The target is a DUF1893 domain-containing protein from Haliovirga abyssi, or possibly one domain of it. Its site combines a strand, an adjoining loop and a helical surface. The binder is a nanobody, numbered sequentially along its chain.

Target: MQDTMRILKNNEIIFRSRKKWIYPLFDAEIFIEKFNLNTEEIEIEDKIIGKAAAAFIIKMNVKKIYAHLLSELAKELLEKYNIEYKYDKIVKRINCKTEELFNKEDDVEKIVKILKERVKEN

Starting nanobody: QVQLVESGGGSVQAGGSLRLSCVASGDTSRDFPMGWFRQAPGKEREGVAALPLKFGLTYYADSVKGRFTVSLDNAKNTVYLQMNSLKPEDTALYYCAASRVYTVDDPLDFENSYWGQGTQVTVSA

The predicted pose of the binder on its target:
């Protein structure tokens, strides 16, 4: 899979990105809004879902995800919000700064706010 | 299953204008990214203009920026390409395409698309 992230509806890919990190999810948020998609009818497939990505997906009200690599931190958050998930591989933590930053933070609104601030700072 | 029919091609002198139309039919209930591509004899097909977000920004190849404008009429399921200040190098078979997938990092990437049969544009010096 060359794509880092996809949105699927009825098992058809309707959105794809090759961008890295959280940027595909930011673009996905814009796409969902512009086309007024029903977030209960779509699935997000992503190469790597850590806690920050999971928080963003929850904030977008997407109810189903497929992670090629999932962190246990993300899994715990997804379960708390009753998100349907599947994965190929799971690890305790993804080795990245945002996983470290939000290790003990479960407030989805706060996580998303901080993520958006960091994207603006570059 | 989407069918695309292009029209509006023809011959024009350099500096002239043409407006291409692409009418979509079939299963048009889903909003597809739409775009225009062209292929000159002996050359690879290239992206010209795209509407990757139906209600958002348009994209243009550098060679046509400022001269070509893509637009959509939702009521008629028709995408237009207004071509102004035409040059001989714009001579090509112009294709309309409807992508099944929005590719955010390359809006002119219409892999896995429906295609029309094309309309010829010929620009004489």
């Amino acid at each position: 899979m060359q794509d880092t992230m996809r949105i699927l509806k009825n098992n058809e890919i309707i959105f794809r990105s090759r961008k890295k990190w959280i940027y595909p999810l930011f673009d996905a948020e814009i796409f969902i809004e512009k086309f007024n998609l029903n977030t209960e009818e779509i699935e997000i497939e992503d190469k790597i879902i850590g806690k920050a990505a999971a928080a963003f997906i929850i904030k977008m009200n997407v109810k189903k995800i497929y992670a090629h690599l999932l962190s246990e931190l993300a899994k715990e958050l997804l379960e708390k919000y009753n998100i349907e998930y599947k994965y190929d591989k799971i690890v305790k933590r993804i080795n990245c700064k945002t996983e470290e930053l939000f290790n003990k933070e479960d407030d989805v609104e706060k996580i998303v706010k901080i993520l958006k601030e960091r994207v603006k700072e570059n | 299953q989407v069918q695309l029919v292009e029209s509006g091609g023809g011959s024009v002198q350099a500096g002239g204008s043409l407006r291409l139309s692409c009418v979509a039919s079939g299963d048009t209930s889903r909003d597809f990214p739409m775009g225009w591509f062209r292929q000159a004899p002996g050359k690879e097909r290239e992206g010209v203009a795209a509407l990757p977000l139906k209600f958002g920004l348009t994209y243009y190849a550098d060679s046509v920026k400022g001269r070509f404008t893509v637009s959509l009429d939702n009521a008629k399921n028709t995408v237009y390409l207004q071509m102004n200040s035409l040059k001989p190098e714009d001579t090509a078979l112009y294709y309309c395409a409807a992508s099944r997938v929005y590719t955010v990092d390359d809006p002119l990437d219409f892999e896995n698309s429906y295609w029309g049969q094309g309309t010829q544009v010929t620009v004489s010096a």

All structures and binding effects here are model predictions, which experiments might contradict. Each mutant is built from, and compared with, the best design so far. Swaps are always in the binder.

## Mutant 1

Binder Phe55 grazes target Lys34, and Glu111 salt-bridges target Arg16. Val104 packs against target Phe15, Ser17 and Asp27, with a backbone hydrogen bond to Arg16. With p.Phe55Tyr, p.Val104Lys and p.Glu111Met, does binding drop?

Result: Yes, predicted binding drops, and no reliable pose emerges. Losing a salt bridge and putting lysine near the target's positive residues may both contribute.

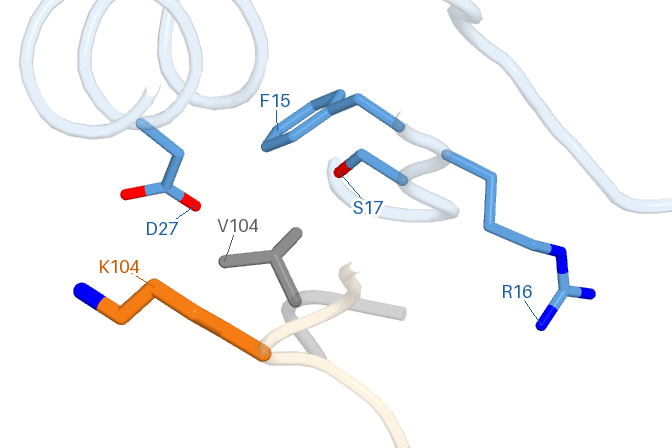
Binder p.Val104Lys beside target Phe15, Arg16, Ser17 and Asp27, with the old side chain gray, the new orange and the target blue. Dashes in these pictures mark polar contacts in a single prediction; the text follows the consensus of the predictions, so the two can differ.

## Mutant 2

Binder Arg100 salt-bridges target Glu12, while Phe55 and Val104 sit as before. Do p.Phe55Ile, p.Arg100Gly and p.Val104Pro favour complex formation?

Result: Formation is predicted to be disfavoured, with the pose uncertain. Proline has no amide hydrogen, so it may disturb backbone pairing with target Arg16.

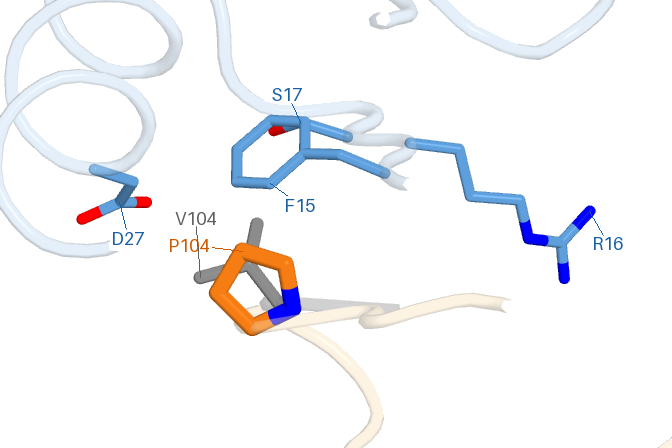
Binder p.Val104Pro beside target Phe15, Arg16, Ser17 and Asp27.

## Mutant 3

Binder Pro33 has no steady contact, and Arg100 pairs with target Glu12. Tyr102 hydrogen-bonds backbone to backbone with target Ile14 and Arg16 and lies against Phe15 and Phe31. Do p.Pro33Val, p.Arg100Lys and p.Tyr102Phe strengthen or weaken the complex?

Result: They strengthen the modelled complex greatly and are carried forward. Phe102 keeps tyrosine's contacts, while Lys100 gives up the salt bridge. Binder Phe32 gains packing against target Phe31 and Phe35, and Val101 against Ile14. Val33 makes no steady contact, but removing proline may let its neighbour Phe32 settle.

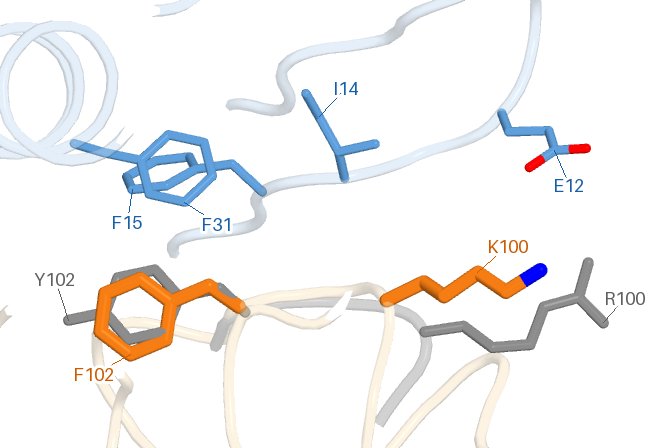
Binder p.Tyr102Phe and p.Arg100Lys with target Glu12, Ile14, Phe15 and Phe31.

## Mutant 4

Binder Phe32 rests on target Ile14, Phe31 and Phe35, and Lys54 on Phe35. Do p.Phe32Val and p.Lys54Glu hurt binding?

Result: Yes, predicted binding suffers badly, without a dependable pose. Valine may be too small for this hydrophobic patch, and glutamate may suit target Phe35 less than lysine's long hydrocarbon stem does.

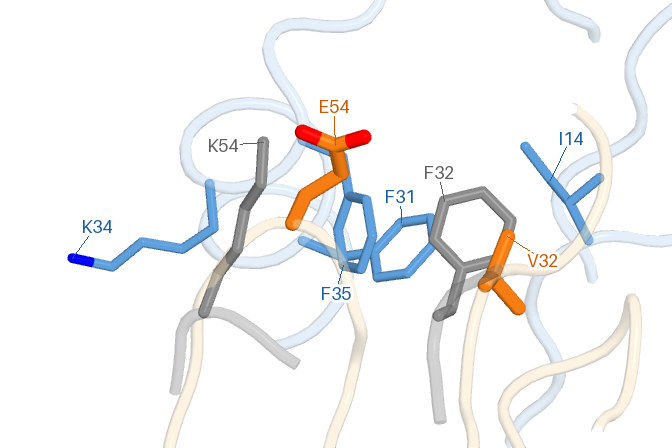
Binder p.Phe32Val and p.Lys54Glu with target Ile14, Phe31, Lys34 and Phe35.

## Mutant 5

Binder Val101 touches target Ile13, Ile14 and Arg16. Asp105 lies against target Ser17, Arg18 and Lys19, both salt-bridging Arg18 and hydrogen-bonding its backbone. Are p.Val101Leu and p.Asp105Ser likely to reinforce the interaction?

Result: No, it is predicted to be severely undermined, and placement is uncertain. Serine removes a charge suited to this positive loop, while leucine may favour strand geometry less than valine.

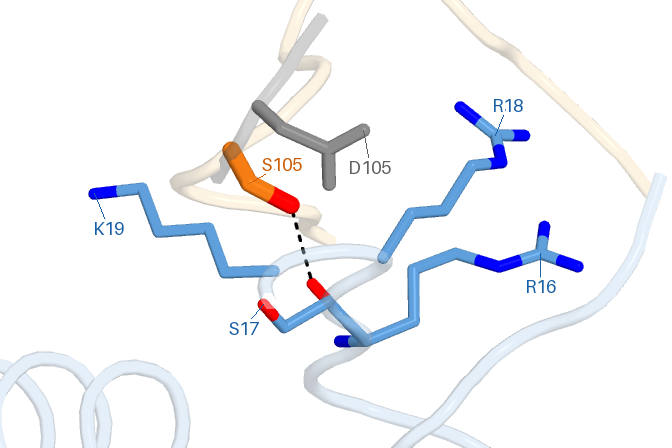
Binder p.Asp105Ser beside target Arg16, Ser17, Arg18 and Lys19.

## Mutant 6

Binder Phe32 covers the hydrophobic patch, Val104 pairs with the target strand and Asp105 holds target Arg18. Do p.Phe32Ile, p.Val104Asn and p.Asp105Gln disrupt association?

Result: Yes, modelled association is strongly disrupted. Asn104 keeps valine's contacts, but Ile32 and Val101 lose target Ile14. Gln105 retains the hydrogen bond without the salt bridge. Thinner packing and lost charge probably outweigh a salt bridge gained between binder Arg30 and target Glu12.

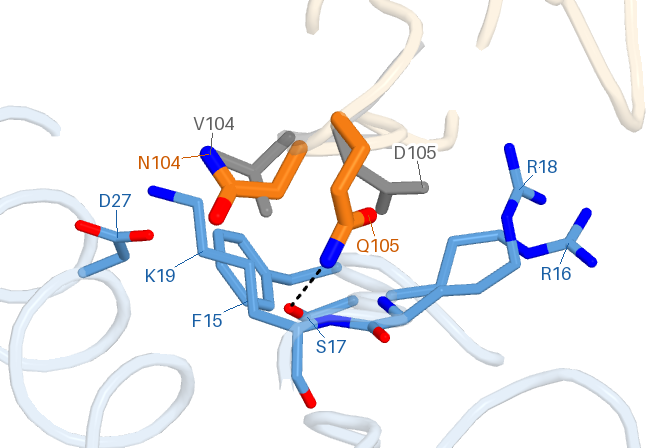
Binder p.Val104Asn and p.Asp105Gln with target Phe15, Arg16, Ser17, Arg18, Lys19 and Asp27.

## Mutant 7

Binder Leu53 leans on target Phe35, Phe55 on Lys34 and Phe35, and Val104 on the strand. With p.Leu53His, p.Phe55Ile and p.Val104His, does binding drop?

Result: Yes, predicted binding falls steeply, leaving no trustworthy pose. Polar histidines may fit poorly where hydrophobic side chains met the target's rings.

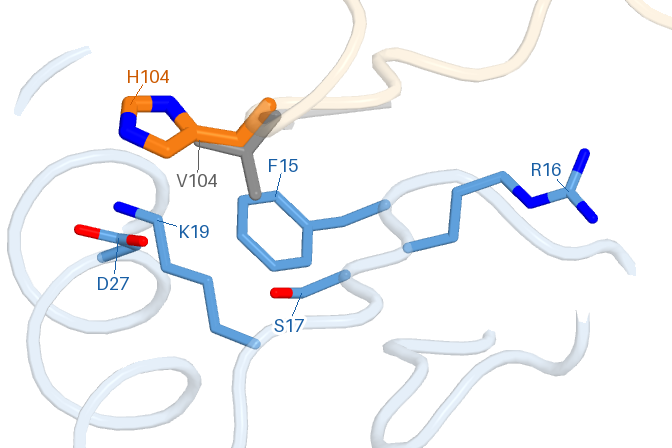
Binder p.Val104His beside target Phe15, Arg16, Ser17, Lys19 and Asp27.

## Mutant 8

Binder Leu57 lacks steady contacts, Phe102 lies against target Phe15 and Phe31, and Thr103 against Arg16. Do p.Leu57Glu, p.Phe102Tyr and p.Thr103Val favour complex formation?

Result: Formation is favoured in the prediction, and all three swaps are kept. Their contacts are unchanged, though binder Lys54 now reaches target Lys34. The contacts do little to explain the gain.

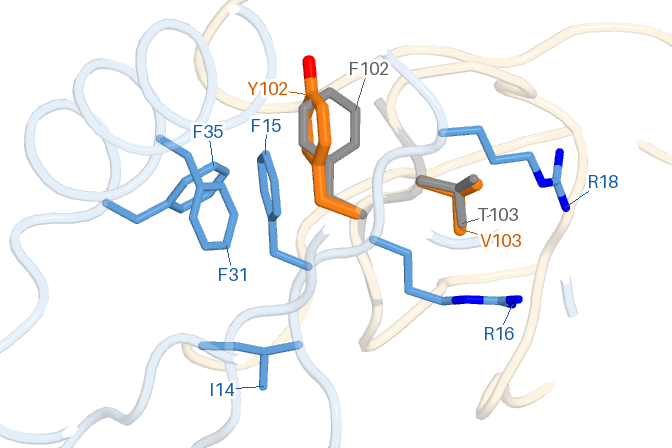
Binder p.Phe102Tyr and p.Thr103Val with target Ile14, Phe15, Arg16, Arg18, Phe31 and Phe35.

## Mutant 9

Binder Phe32 spans target Ile14, Phe31 and Phe35, while Asp106 only brushes Arg18. Do p.Phe32Pro and p.Asp106Gln strengthen or weaken the complex?

Result: They weaken the predicted complex. Pro32 reaches only target Phe35, Gln106 still brushes Arg18, and binder Val104 loses target Asp27. Reduced hydrophobic coverage is a plausible cause.

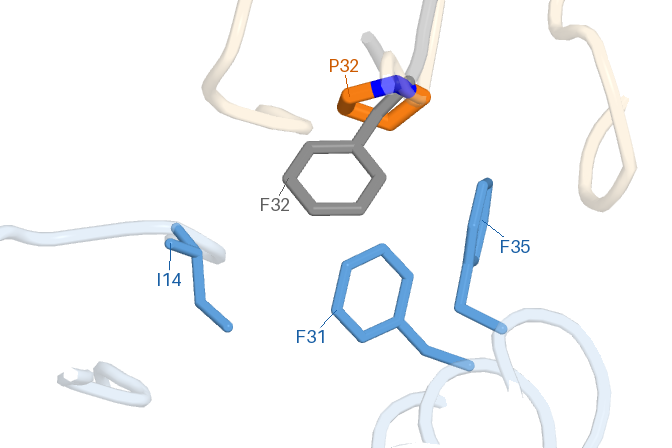
Binder p.Phe32Pro beside target Ile14, Phe31 and Phe35.

## Mutant 10

Binder Arg30 salt-bridges target Glu12, while Phe32 and Tyr102 both touch target Phe31. Do p.Arg30Lys, p.Phe32Ile and p.Tyr102Phe hurt binding?

Result: No, predicted binding is essentially unchanged, and the swaps are not kept. The salt bridge goes, and binder Phe55 loses target Ile30. Phe102 preserves its contacts, and Ile32 still covers target Phe31 and Phe35, which may suffice. This points toward position 104 or 105 in mutant 6.

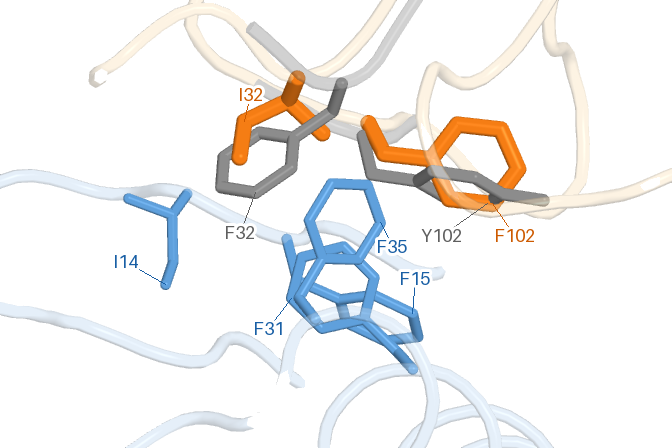
Binder p.Tyr102Phe and p.Phe32Ile with target Ile14, Phe15, Phe31 and Phe35.

## Mutant 11

Binder Val101 and Tyr102 line the target strand. Asp105 now touches target Ser17 and Arg18, hydrogen-bonding the latter's backbone. Are p.Val101Asp, p.Tyr102Asn and p.Asp105Ser likely to reinforce the interaction?

Result: No, it is expected to be heavily undermined, and the pose is unresolved. Small polar residues probably cannot replace the packing against target Ile13, Ile14, Phe15 and Phe31.

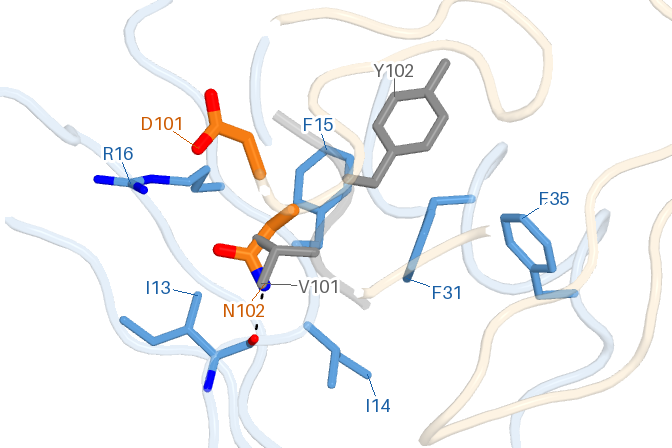
Binder p.Tyr102Asn and p.Val101Asp with target Ile13, Ile14, Phe15, Arg16, Phe31 and Phe35.

## Mutant 12

Binder Tyr102 meets target Phe15 and Phe31, and Asp105 the backbone of Arg18. Do p.Tyr102Phe and p.Asp105Thr disrupt association?

Result: Yes, predicted association is severely disrupted, with no convincing pose. Since Phe102 is tolerated in mutants 3 and 10, losing the aspartate is the likelier cause.

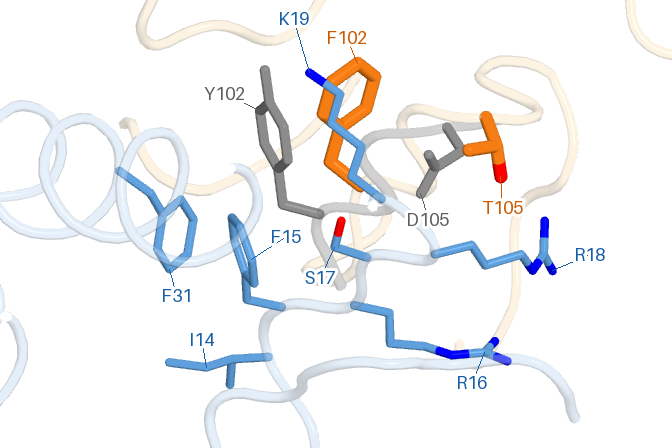
Binder p.Asp105Thr and p.Tyr102Phe, overlaid on the earlier pose, with target Ile14, Phe15, Arg16, Ser17, Arg18, Lys19 and Phe31.

## Mutant 13

Again binder Tyr102 sits on the target strand and Asp105 at the loop. With p.Tyr102Thr and p.Asp105Gln, does binding drop?

Result: Yes, computed binding drops sharply, and placement is unreliable. Threonine lacks the ring and glutamine the charge, so two anchors probably weaken together.

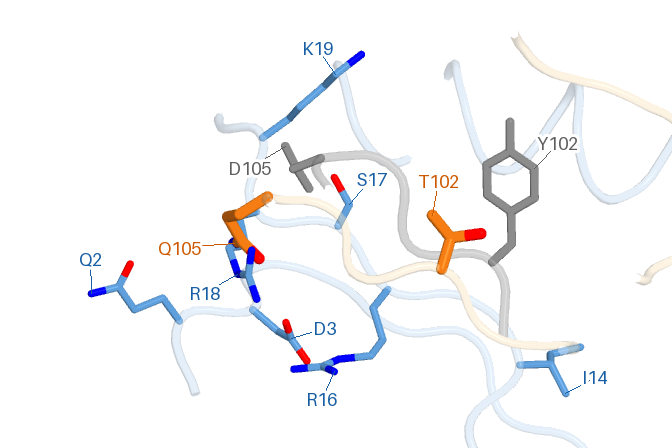
Binder p.Tyr102Thr and p.Asp105Gln, overlaid on the earlier pose, with target residues including Ile14, Arg16, Ser17, Arg18 and Lys19.

## Mutant 14

Binder Phe55 now covers target Ile30, Phe31, Lys34 and Phe35. Tyr102 lies on the strand, and Asp106 skims target Arg18. Do p.Phe55Leu, p.Tyr102Phe and p.Asp106Leu favour complex formation?

Result: Formation is strongly disfavoured in the model, which finds no secure pose. Leucine may cover the helical surface less well than Phe55. Removing Asp106's charge, as in mutant 9, could also contribute.

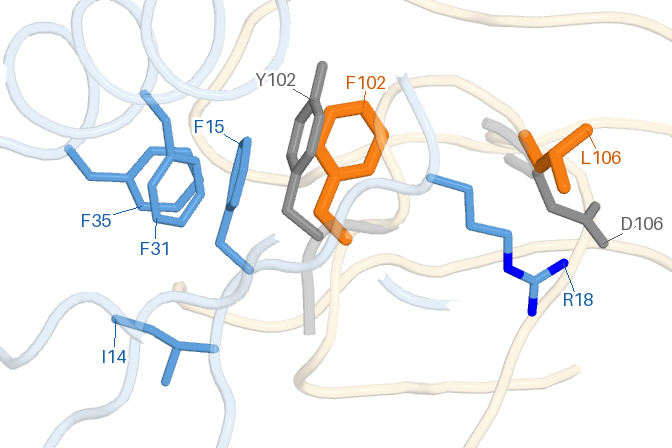
Binder p.Tyr102Phe and p.Asp106Leu with target Ile14, Phe15, Arg18, Phe31 and Phe35.

## Mutant 15

Binder Asp31 grazes target Phe35, and Val103 rests against target Arg16. Do p.Asp31Phe and p.Val103Asn strengthen or weaken the complex?

Result: They strengthen the predicted complex and are kept. Both positions retain their contacts, while binder Val101 loses target Ile14, so the contacts leave the gain unexplained.

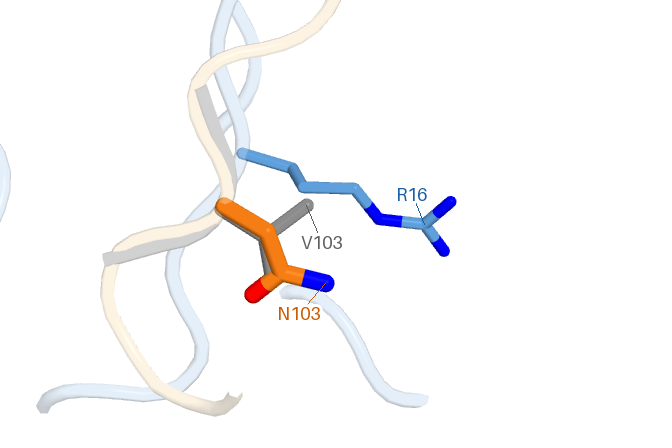
Binder p.Val103Asn beside target Arg16.

## What the predictions favour

Mutant 15 is the best design overall, with a confidently modelled interface and far better predicted binding than the start. It carries p.Asp31Phe, p.Pro33Val, p.Leu57Glu, p.Arg100Lys and p.Thr103Asn.

Final nanobody: QVQLVESGGGSVQAGGSLRLSCVASGDTSRFFVMGWFRQAPGKEREGVAALPLKFGETYYADSVKGRFTVSLDNAKNTVYLQMNSLKPEDTALYYCAASKVYNVDDPLDFENSYWGQGTQVTVSA

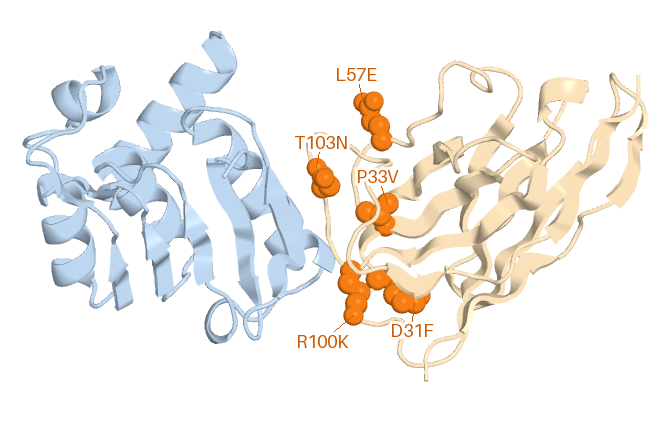
The final complex, with the target pale blue, the binder pale orange and side chains differing from the start as orange spheres.

Because swaps came in groups, each position's preference is an inference. The predictions favour a CDR3 loop that pairs with the target strand through the backbones of binder residues 102 and 104. Position 102 suits an aromatic ring, tyrosine or phenylalanine, flanked by compact valines at 101 and 104. Position 103 accepts threonine, valine or asparagine. Binder Asp105 suits the positive loop at target Arg18, and Glu111 pairs with target Arg16.

The helical surface around target Phe31 and Phe35 favours hydrophobic cover from binder Leu53, Phe55, the stem of Lys54 and a sizeable residue at 32, phenylalanine or possibly isoleucine. Salt bridges to target Glu12 appear dispensable.

The predictions argue against small polar residues at binder positions 101 and 102, valine or proline at 32, and the replacements tried for Phe55, Val104 and Asp105, all of which accompany weaker modelled binding.